Interviewer: What chemical problem does this site pose?

Designer: The target, a YlxR domain-containing protein from Meiothermus, presents leucines and prolines interspersed with charged residues. Our nanobody must cover greasy surface while accommodating the polar groups nearby. Every structure and binding outcome here is computed rather than measured.

Interviewer: The target sequence is: MPGKHIPIRQCVACRTRRPKRELLRIVLGEAGPVIDPTGRRPGRGAYVCPDNPECWSEKKLRRFAGAKATELSQALRTLLEGLLPRPS

The starting nanobody, our first template, is: QVQLVESGGGLVQPGGSLRLSCAASGSDSDFNGVGWYRQAPGKQRELVAHINMFGIIKYADSVKGRFTISRDNAKNTVYLQMNSLKPEDTAVYYCNERGIRVKSGGRILIEEYDSWGQGTQVTVSS

Computed backbone of the complex, before any changes:
Amino acid sequence: MPGKHIPIRQCVACRTRRPKRELLRIVLGEAGPVIDPTGRRPGRGAYVCPDNPECWSEKKLRRFAGAKATELSQALRTLLEGLLPRPS
Amino acid sequence: QVQLVESGGGLVQPGGSLRLSCAASGSDSDFNGVGWYRQAPGKQRELVAHINMFGIIKYADSVKGRFTISRDNAKNTVYLQMNSLKPEDTAVYYCNERGIRVKSGGRILIEEYDSWGQGTQVTVSS
Repeated sequence: MPGKHIPIRQCVACRTRRPKRELLRIVLGEAGPVIDPTGRRPGRGAYVCPDNPECWSEKKLRRFAGAKATELSQALRTLLEGLLPRPS
Repeated sequence: QVQLVESGGGLVQPGGSLRLSCAASGSDSDFNGVGWYRQAPGKQRELVAHINMFGIIKYADSVKGRFTISRDNAKNTVYLQMNSLKPEDTAVYYCNERGIRVKSGGRILIEEYDSWGQGTQVTVSS
């Protein structure tokens, strides 16, 4: 149950609205996409669902990341698959 | 260094319940996930339940509806509530935590640790 005010953000890939703390923040830096665990990195930020692999696809990220969408997709897969259970 | 201590195993009759705990110390990562795995004699270790820092949970099909994983962040402890236990649940249960750090201003992902506890025995027998 949300407390007094819980910031809501929209996933850039699937457009689902969720509490900010349930989303992963990404910033496009000069050299490419940057994963922002603290939420304090300056720059235009976006949020992505960490629990839906379809949200990590290059196609769905292109609106936010443009030419960097492939790089962002690969970074998200590396991070978020590492947080899935180890394969049997 | 991350150290994991499991507790809560024991001997229980079919239909009984146990609660396992995995207490972590020394965790230092940007992202992590914790899983319970089990290994019966002569079998491969298998996933039982997993939870990550976003609260995303996964269960093995064989335990769905009977087992519940939960996390207490204030205590750095992950619990596995095991209800309706069956002889086939007999195994050594291991806790595993993977931690990942983001470096170079968010551009490099480094697995900081992939740590296992020593295991706790669960025996379900008449």

Numbering is sequential along each chain, with no antibody scheme. Would the Phe31Tyr variant be predicted to bind less well than the template?

Designer: No, better, and it becomes the template. Both rings at this CDR1 position rest against the target's Leu24, Ile35, Pro37, Leu79 and Leu83, a hydrophobic patch suited to an aromatic side chain. The unchanged contacts don't explain why the hydroxyl helps.

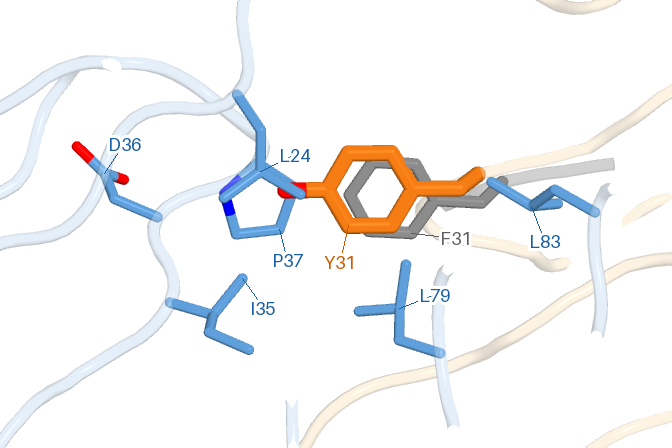
Phe31Tyr near the target's Leu24, Ile35, Pro37, Leu79 and Leu83, with the old side chain gray, the new one orange and target residues blue. Each close-up shows one of several predicted models, with close polar atoms joined by dashes; the text counts only contacts that most of the models share.

Interviewer: Is Arg98Phe a predicted upgrade or downgrade?

Designer: A large downgrade. In CDR3, Arg98 hydrogen-bonds to the target's backbone at Gly82 and Leu84 and lies against its Arg86. The variant has no reliable binding pose, perhaps because phenylalanine cannot supply those bonds.

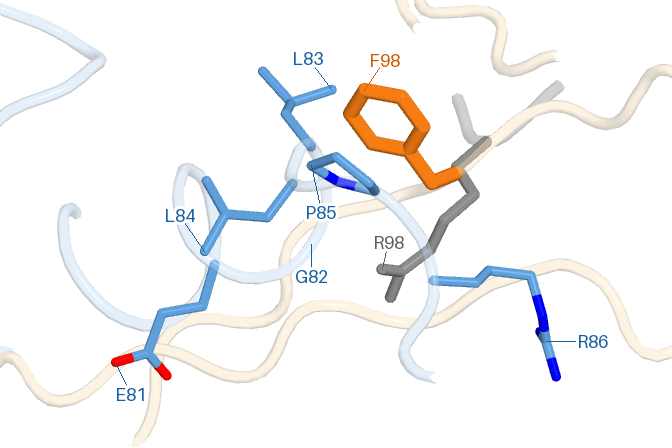
Arg98Phe, overlaid on the earlier pose, beside target residues Glu81 through Arg86.

Interviewer: Is Met53Asp tolerated without loss of predicted affinity?

Designer: Yes, it even improves greatly, and joins the template. Neither residue at this CDR2 position keeps steady contact with the target, but the binder's neighboring Phe54 now reaches the target's Leu83. Aspartate may favor a useful loop shape, an indirect effect.

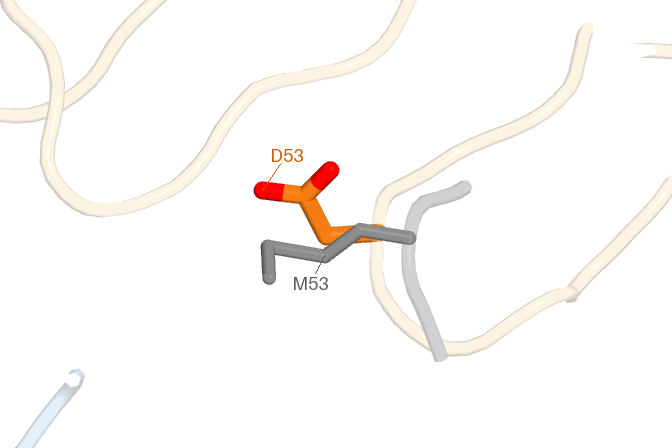
Met53Asp, with no target residue close enough to draw.

Interviewer: Rate Tyr31His as positive, negative or null for predicted affinity.

Designer: Strongly negative, most likely. Histidine keeps the target's Pro37 and Leu83 but loses Leu24, Ile35 and Leu79, and the binder's Phe54 also leaves Leu83. The smaller, more polar ring seems to cover the patch poorly.

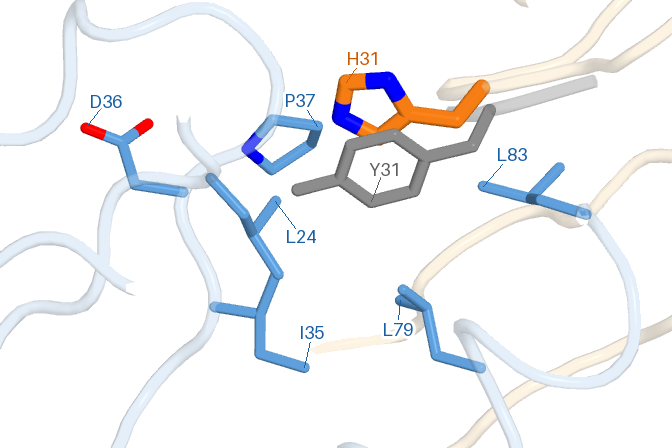
Tyr31His among the target's Leu24, Ile35, Pro37, Leu79 and Leu83.

Interviewer: I'm tempted to drop Lys103Arg. Would that mean missing a better binder?

Designer: No, its predicted binding is about the same, so the template stands. Both side chains are positive, and neither engages the target steadily from this spot in CDR3.

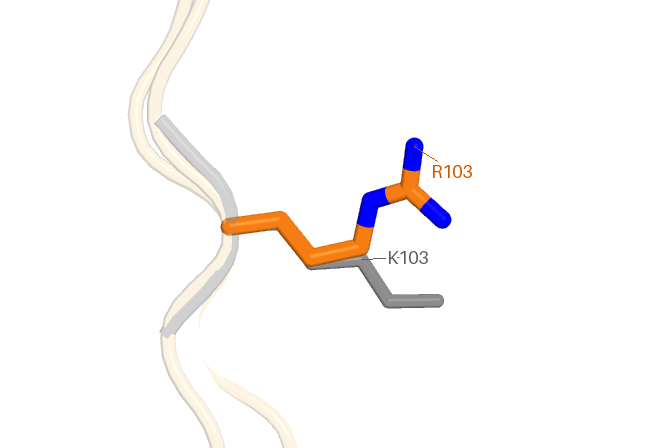
Lys103Arg, with no target residue within drawing range.

Interviewer: Does Gly106Ser gain or lose modelled affinity?

Designer: Neither, and we keep glycine. Either residue at this CDR3 position only grazes the target's Ala31, Lys68 and Glu71, so the added hydroxyl apparently has little to work with.

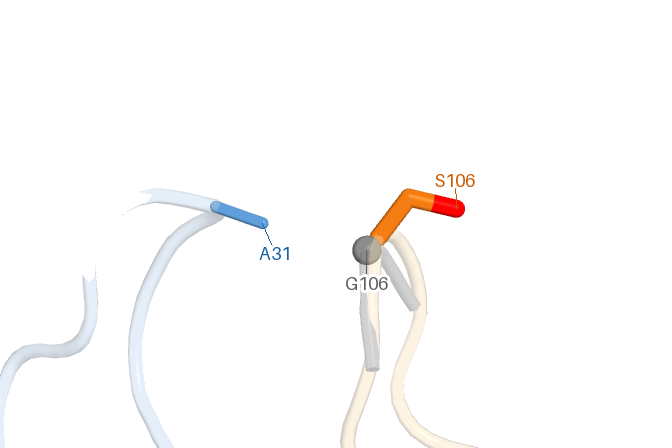
Gly106Ser near the target's Ala31.

Interviewer: The next step pairs Gly33Ala with Ser104Gln. Would that be expected to bind less well than the template?

Designer: No, better, and both edits carry forward. In CDR1, alanine's methyl settles against the target's Leu83, which glycine only brushed. In CDR3, glutamine keeps serine's contact with the target's Val34 and hydrogen bond to the Ile35 backbone, and adds packing against Ile35. The framework shifts too, with the binder's Leu47 gaining a backbone hydrogen bond to Pro87 in the target's tail. Neither edit can be credited alone.

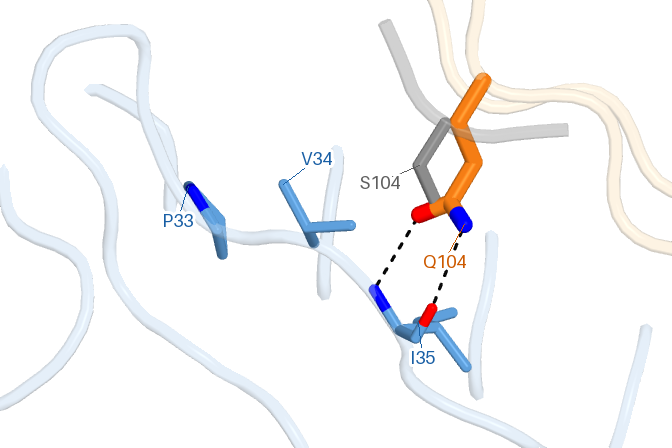
Ser104Gln beside the target's Pro33, Val34 and Ile35.

Interviewer: For predicted binding, is Ile56Gly an upgrade or a downgrade?

Designer: A sideways move, so isoleucine stays. This CDR2 position loses its contact with the target's Asp51, and the framework's contacts slide along the target's tail. A greasy side chain against a carboxylate probably contributes little.

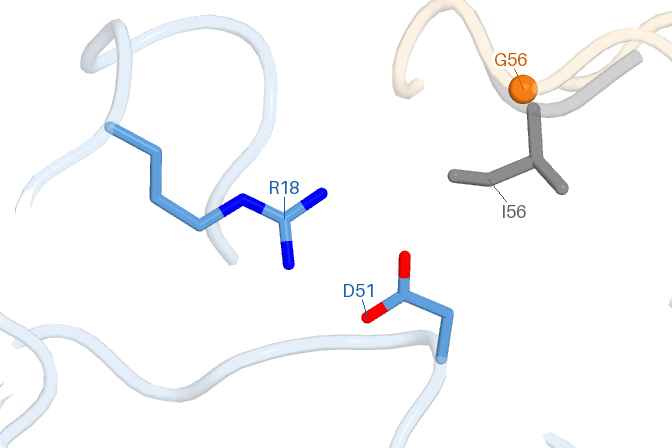
Ile56Gly near the target's Arg18 and Asp51.

Interviewer: Is Tyr31Met tolerated in the predictions?

Designer: No, expected affinity falls sharply. Tyrosine spans the target's hydrophobic patch, whereas the methionine variant yields no trustworthy pose. Being greasy seems insufficient here, and a flexible chain may be a poor substitute for a flat ring.

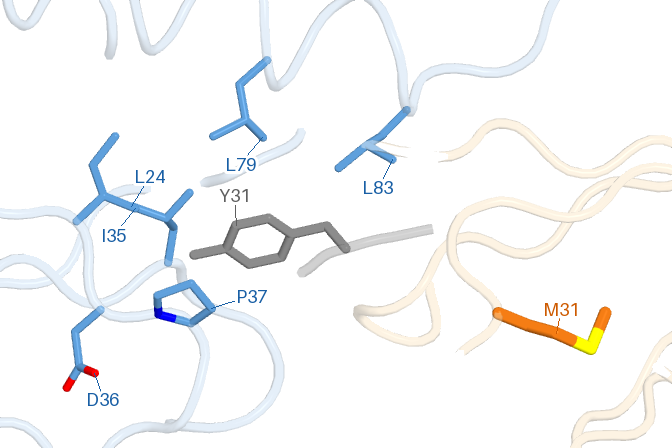
Tyr31Met, overlaid on the earlier pose, near the target's Leu24, Ile35, Pro37, Leu79 and Leu83.

Interviewer: How would you rate Lys58Tyr for predicted affinity?

Designer: Null, most likely, so lysine remains. Both side chains lean on the target's Pro85 from CDR2, and lysine's carbon chain may serve as well as a ring. The binder's Arg98 loses its bond to the target's Leu84 backbone but gains packing against Gly82.

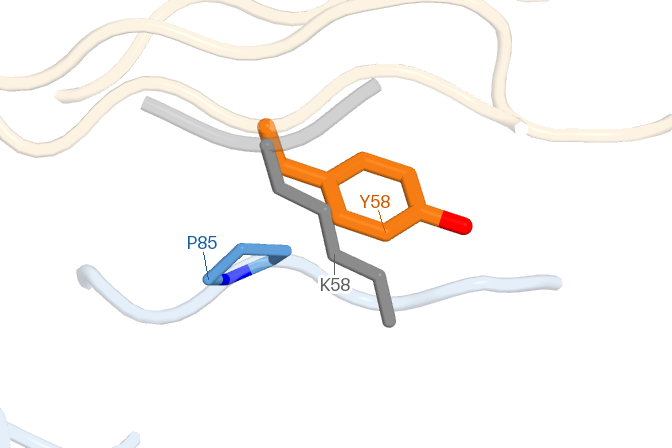
Lys58Tyr beside the target's Pro85.

Interviewer: If I drop Asn52Thr, do I miss a better binder?

Designer: No, it should bind about the same, and the template is unchanged. In CDR2, asparagine hydrogen-bonds to the target's Leu83 backbone, while threonine only skims that residue. The bond looks dispensable, unless shifted framework contacts with the tail compensate.

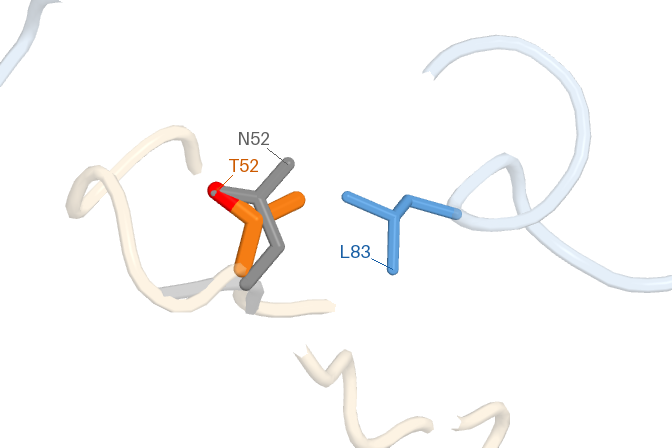
Asn52Thr beside the target's Leu83.

Interviewer: Explain whether Ala33Val gains or loses predicted affinity.

Designer: It loses a great deal. Valine still meets the target's Leu83, but the binder's framework Tyr37 loses its hydrogen bond to the target's Arg86 backbone and its contact with Ser88. The branched side chain may be too bulky, disturbing how the binder sits.

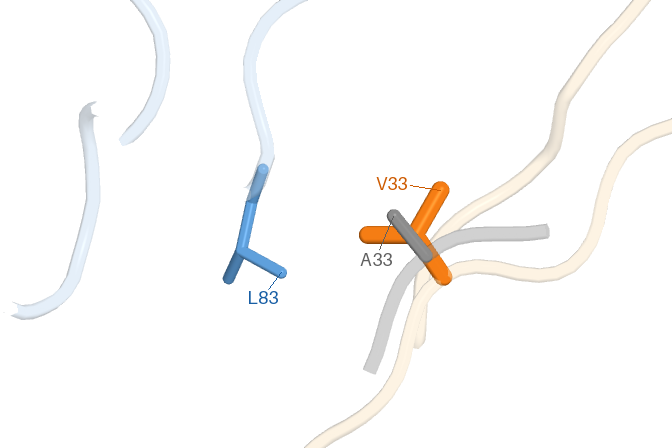
Ala33Val beside the target's Leu83.

Interviewer: Would Tyr31Arg be predicted to bind less well than the template?

Designer: Yes, less well. Arginine hydrogen-bonds to the target's Pro37 backbone but gives up tyrosine's hydrophobic packing, and the binder's Phe54 and Ile100 both leave the target's Leu83. New contacts elsewhere apparently cannot repay that loss.

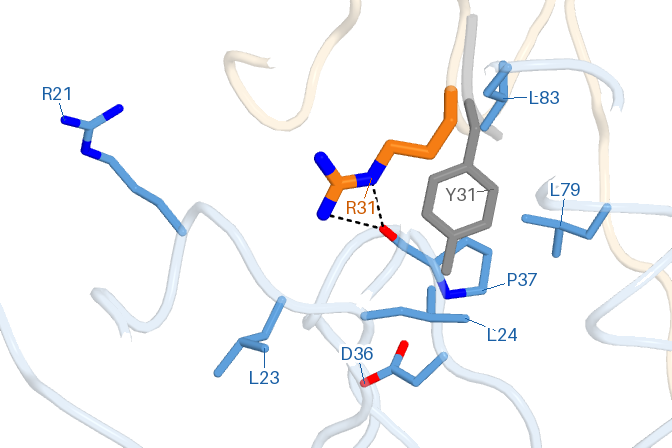
Tyr31Arg near the target's Leu24, Pro37, Leu79 and Leu83.

Interviewer: Is the step combining Ile56Asn and Gln104Ile an upgrade or a downgrade?

Designer: A large predicted downgrade. Asparagine adds a hydrogen bond to the target's Asp51. Isoleucine keeps the target's Val34 but loses both the packing and the backbone hydrogen bond at Ile35. Since position 56 tolerates glycine, I suspect the edit at 104, though this step cannot separate them.

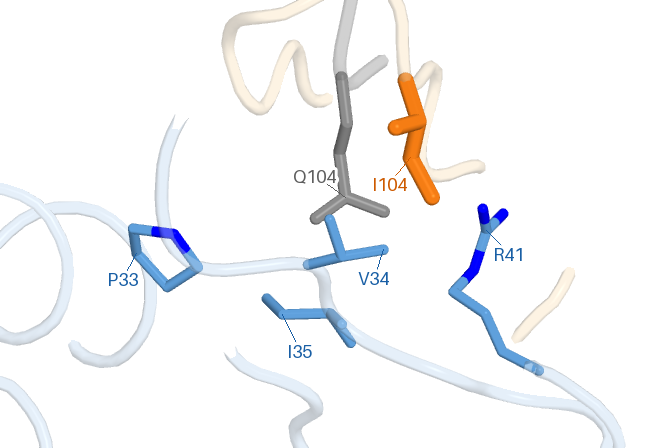
Gln104Ile near the target's Pro33, Val34, Ile35 and Arg41.

Interviewer: Is Tyr31Trp tolerated without loss of affinity?

Designer: No, predicted affinity drops. Tryptophan touches the same target residues as tyrosine, but the binder's Tyr37 and Leu47 lose their hydrogen bonds to the tail's backbone. The larger ring may nudge the binder out of position.

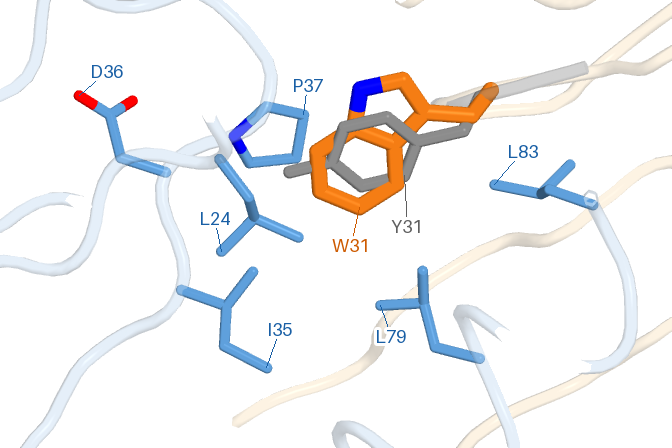
Tyr31Trp among the target's Leu24, Ile35, Pro37, Leu79 and Leu83.

Interviewer: Rate Asn32Ser as positive, negative or null.

Designer: Most likely null for predicted affinity, so asparagine stays. Both small polar residues make only glancing contact with the target's Leu83 from CDR1, leaving little to gain or lose.

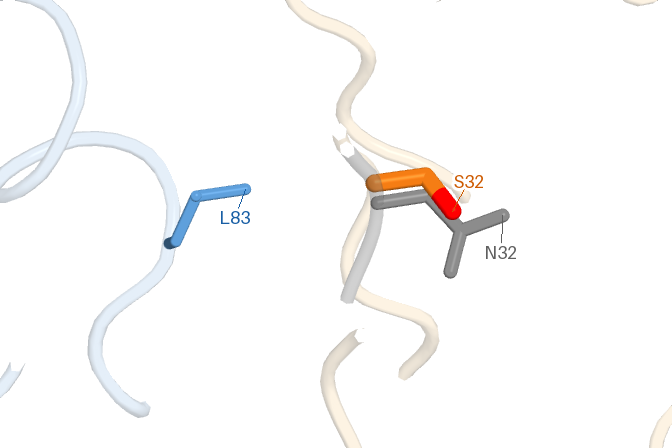
Asn32Ser near the target's Leu83.

Interviewer: Would dropping the step with Tyr31Asp and Ile100Leu mean missing a better binder?

Designer: No, drop it, as predicted binding declines steeply. Of the target's hydrophobic patch, aspartate keeps only Leu83. In CDR3, leucine retains isoleucine's contacts with the target's Leu79 and Leu83 and adds Gly82. A short, charged side chain on greasy surface is the likelier cause, but neither edit is tested alone.

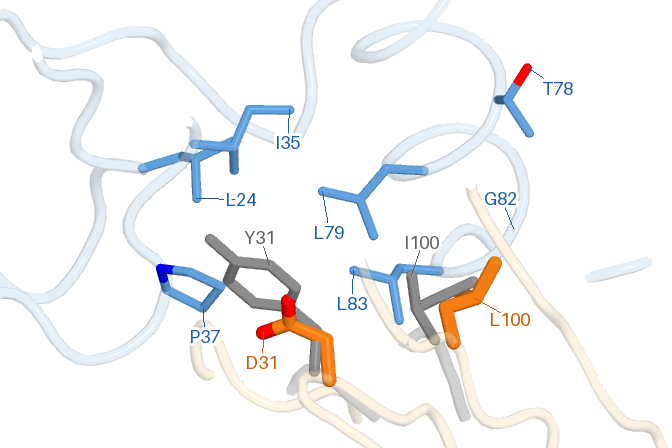
Tyr31Asp and Ile100Leu near the target's Leu24, Ile35, Pro37, Leu79, Gly82 and Leu83.

Interviewer: Which design comes out best overall?

Designer: The template carrying Phe31Tyr, Gly33Ala, Met53Asp and Ser104Gln. It is predicted to bind far better than the start, with a confidently modelled interface.

Its sequence is: QVQLVESGGGLVQPGGSLRLSCAASGSDSDYNAVGWYRQAPGKQRELVAHINDFGIIKYADSVKGRFTISRDNAKNTVYLQMNSLKPEDTAVYYCNERGIRVKQGGRILIEEYDSWGQGTQVTVSS

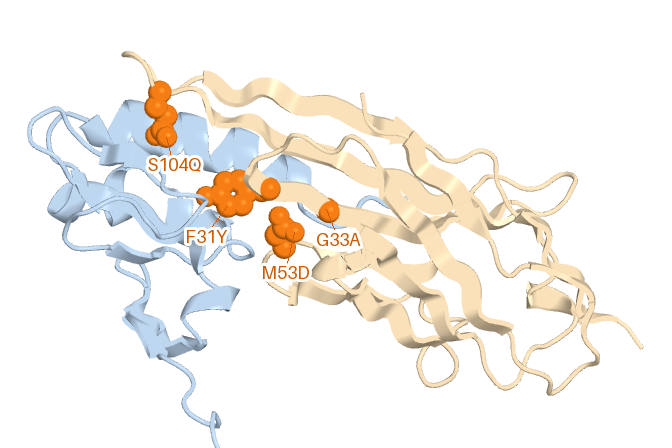
The final complex, with the target pale blue, the binder pale orange and the side chains that differ from the start as orange spheres.

Interviewer: What does this target want from a binder?

Designer: The predictions favor hydrophobic cover around the target's Leu24, Ile35, Leu79 and Leu83, provided by the binder's Tyr31, Phe54 and Ile100. Position 31 does best with a six-membered aromatic ring, tyrosine ahead of phenylalanine. Position 33 suits a small residue such as alanine, and 53 favors aspartate over methionine despite lacking steady contact.

Around that core, the predictions favor hydrogen bonds to the target's backbone: from the binder's Arg98 to Gly82 and Leu84, from its Tyr37 to Arg86, and probably from its Gln104 to Ile35. Binder positions 32, 52, 56, 58, 103 and 106 each accept a substitution with little predicted change. Avoid charged, flexible, undersized or oversized replacements at 31, extra bulk at 33, and side chains that cannot hydrogen-bond at 98 and, less certainly, at 104.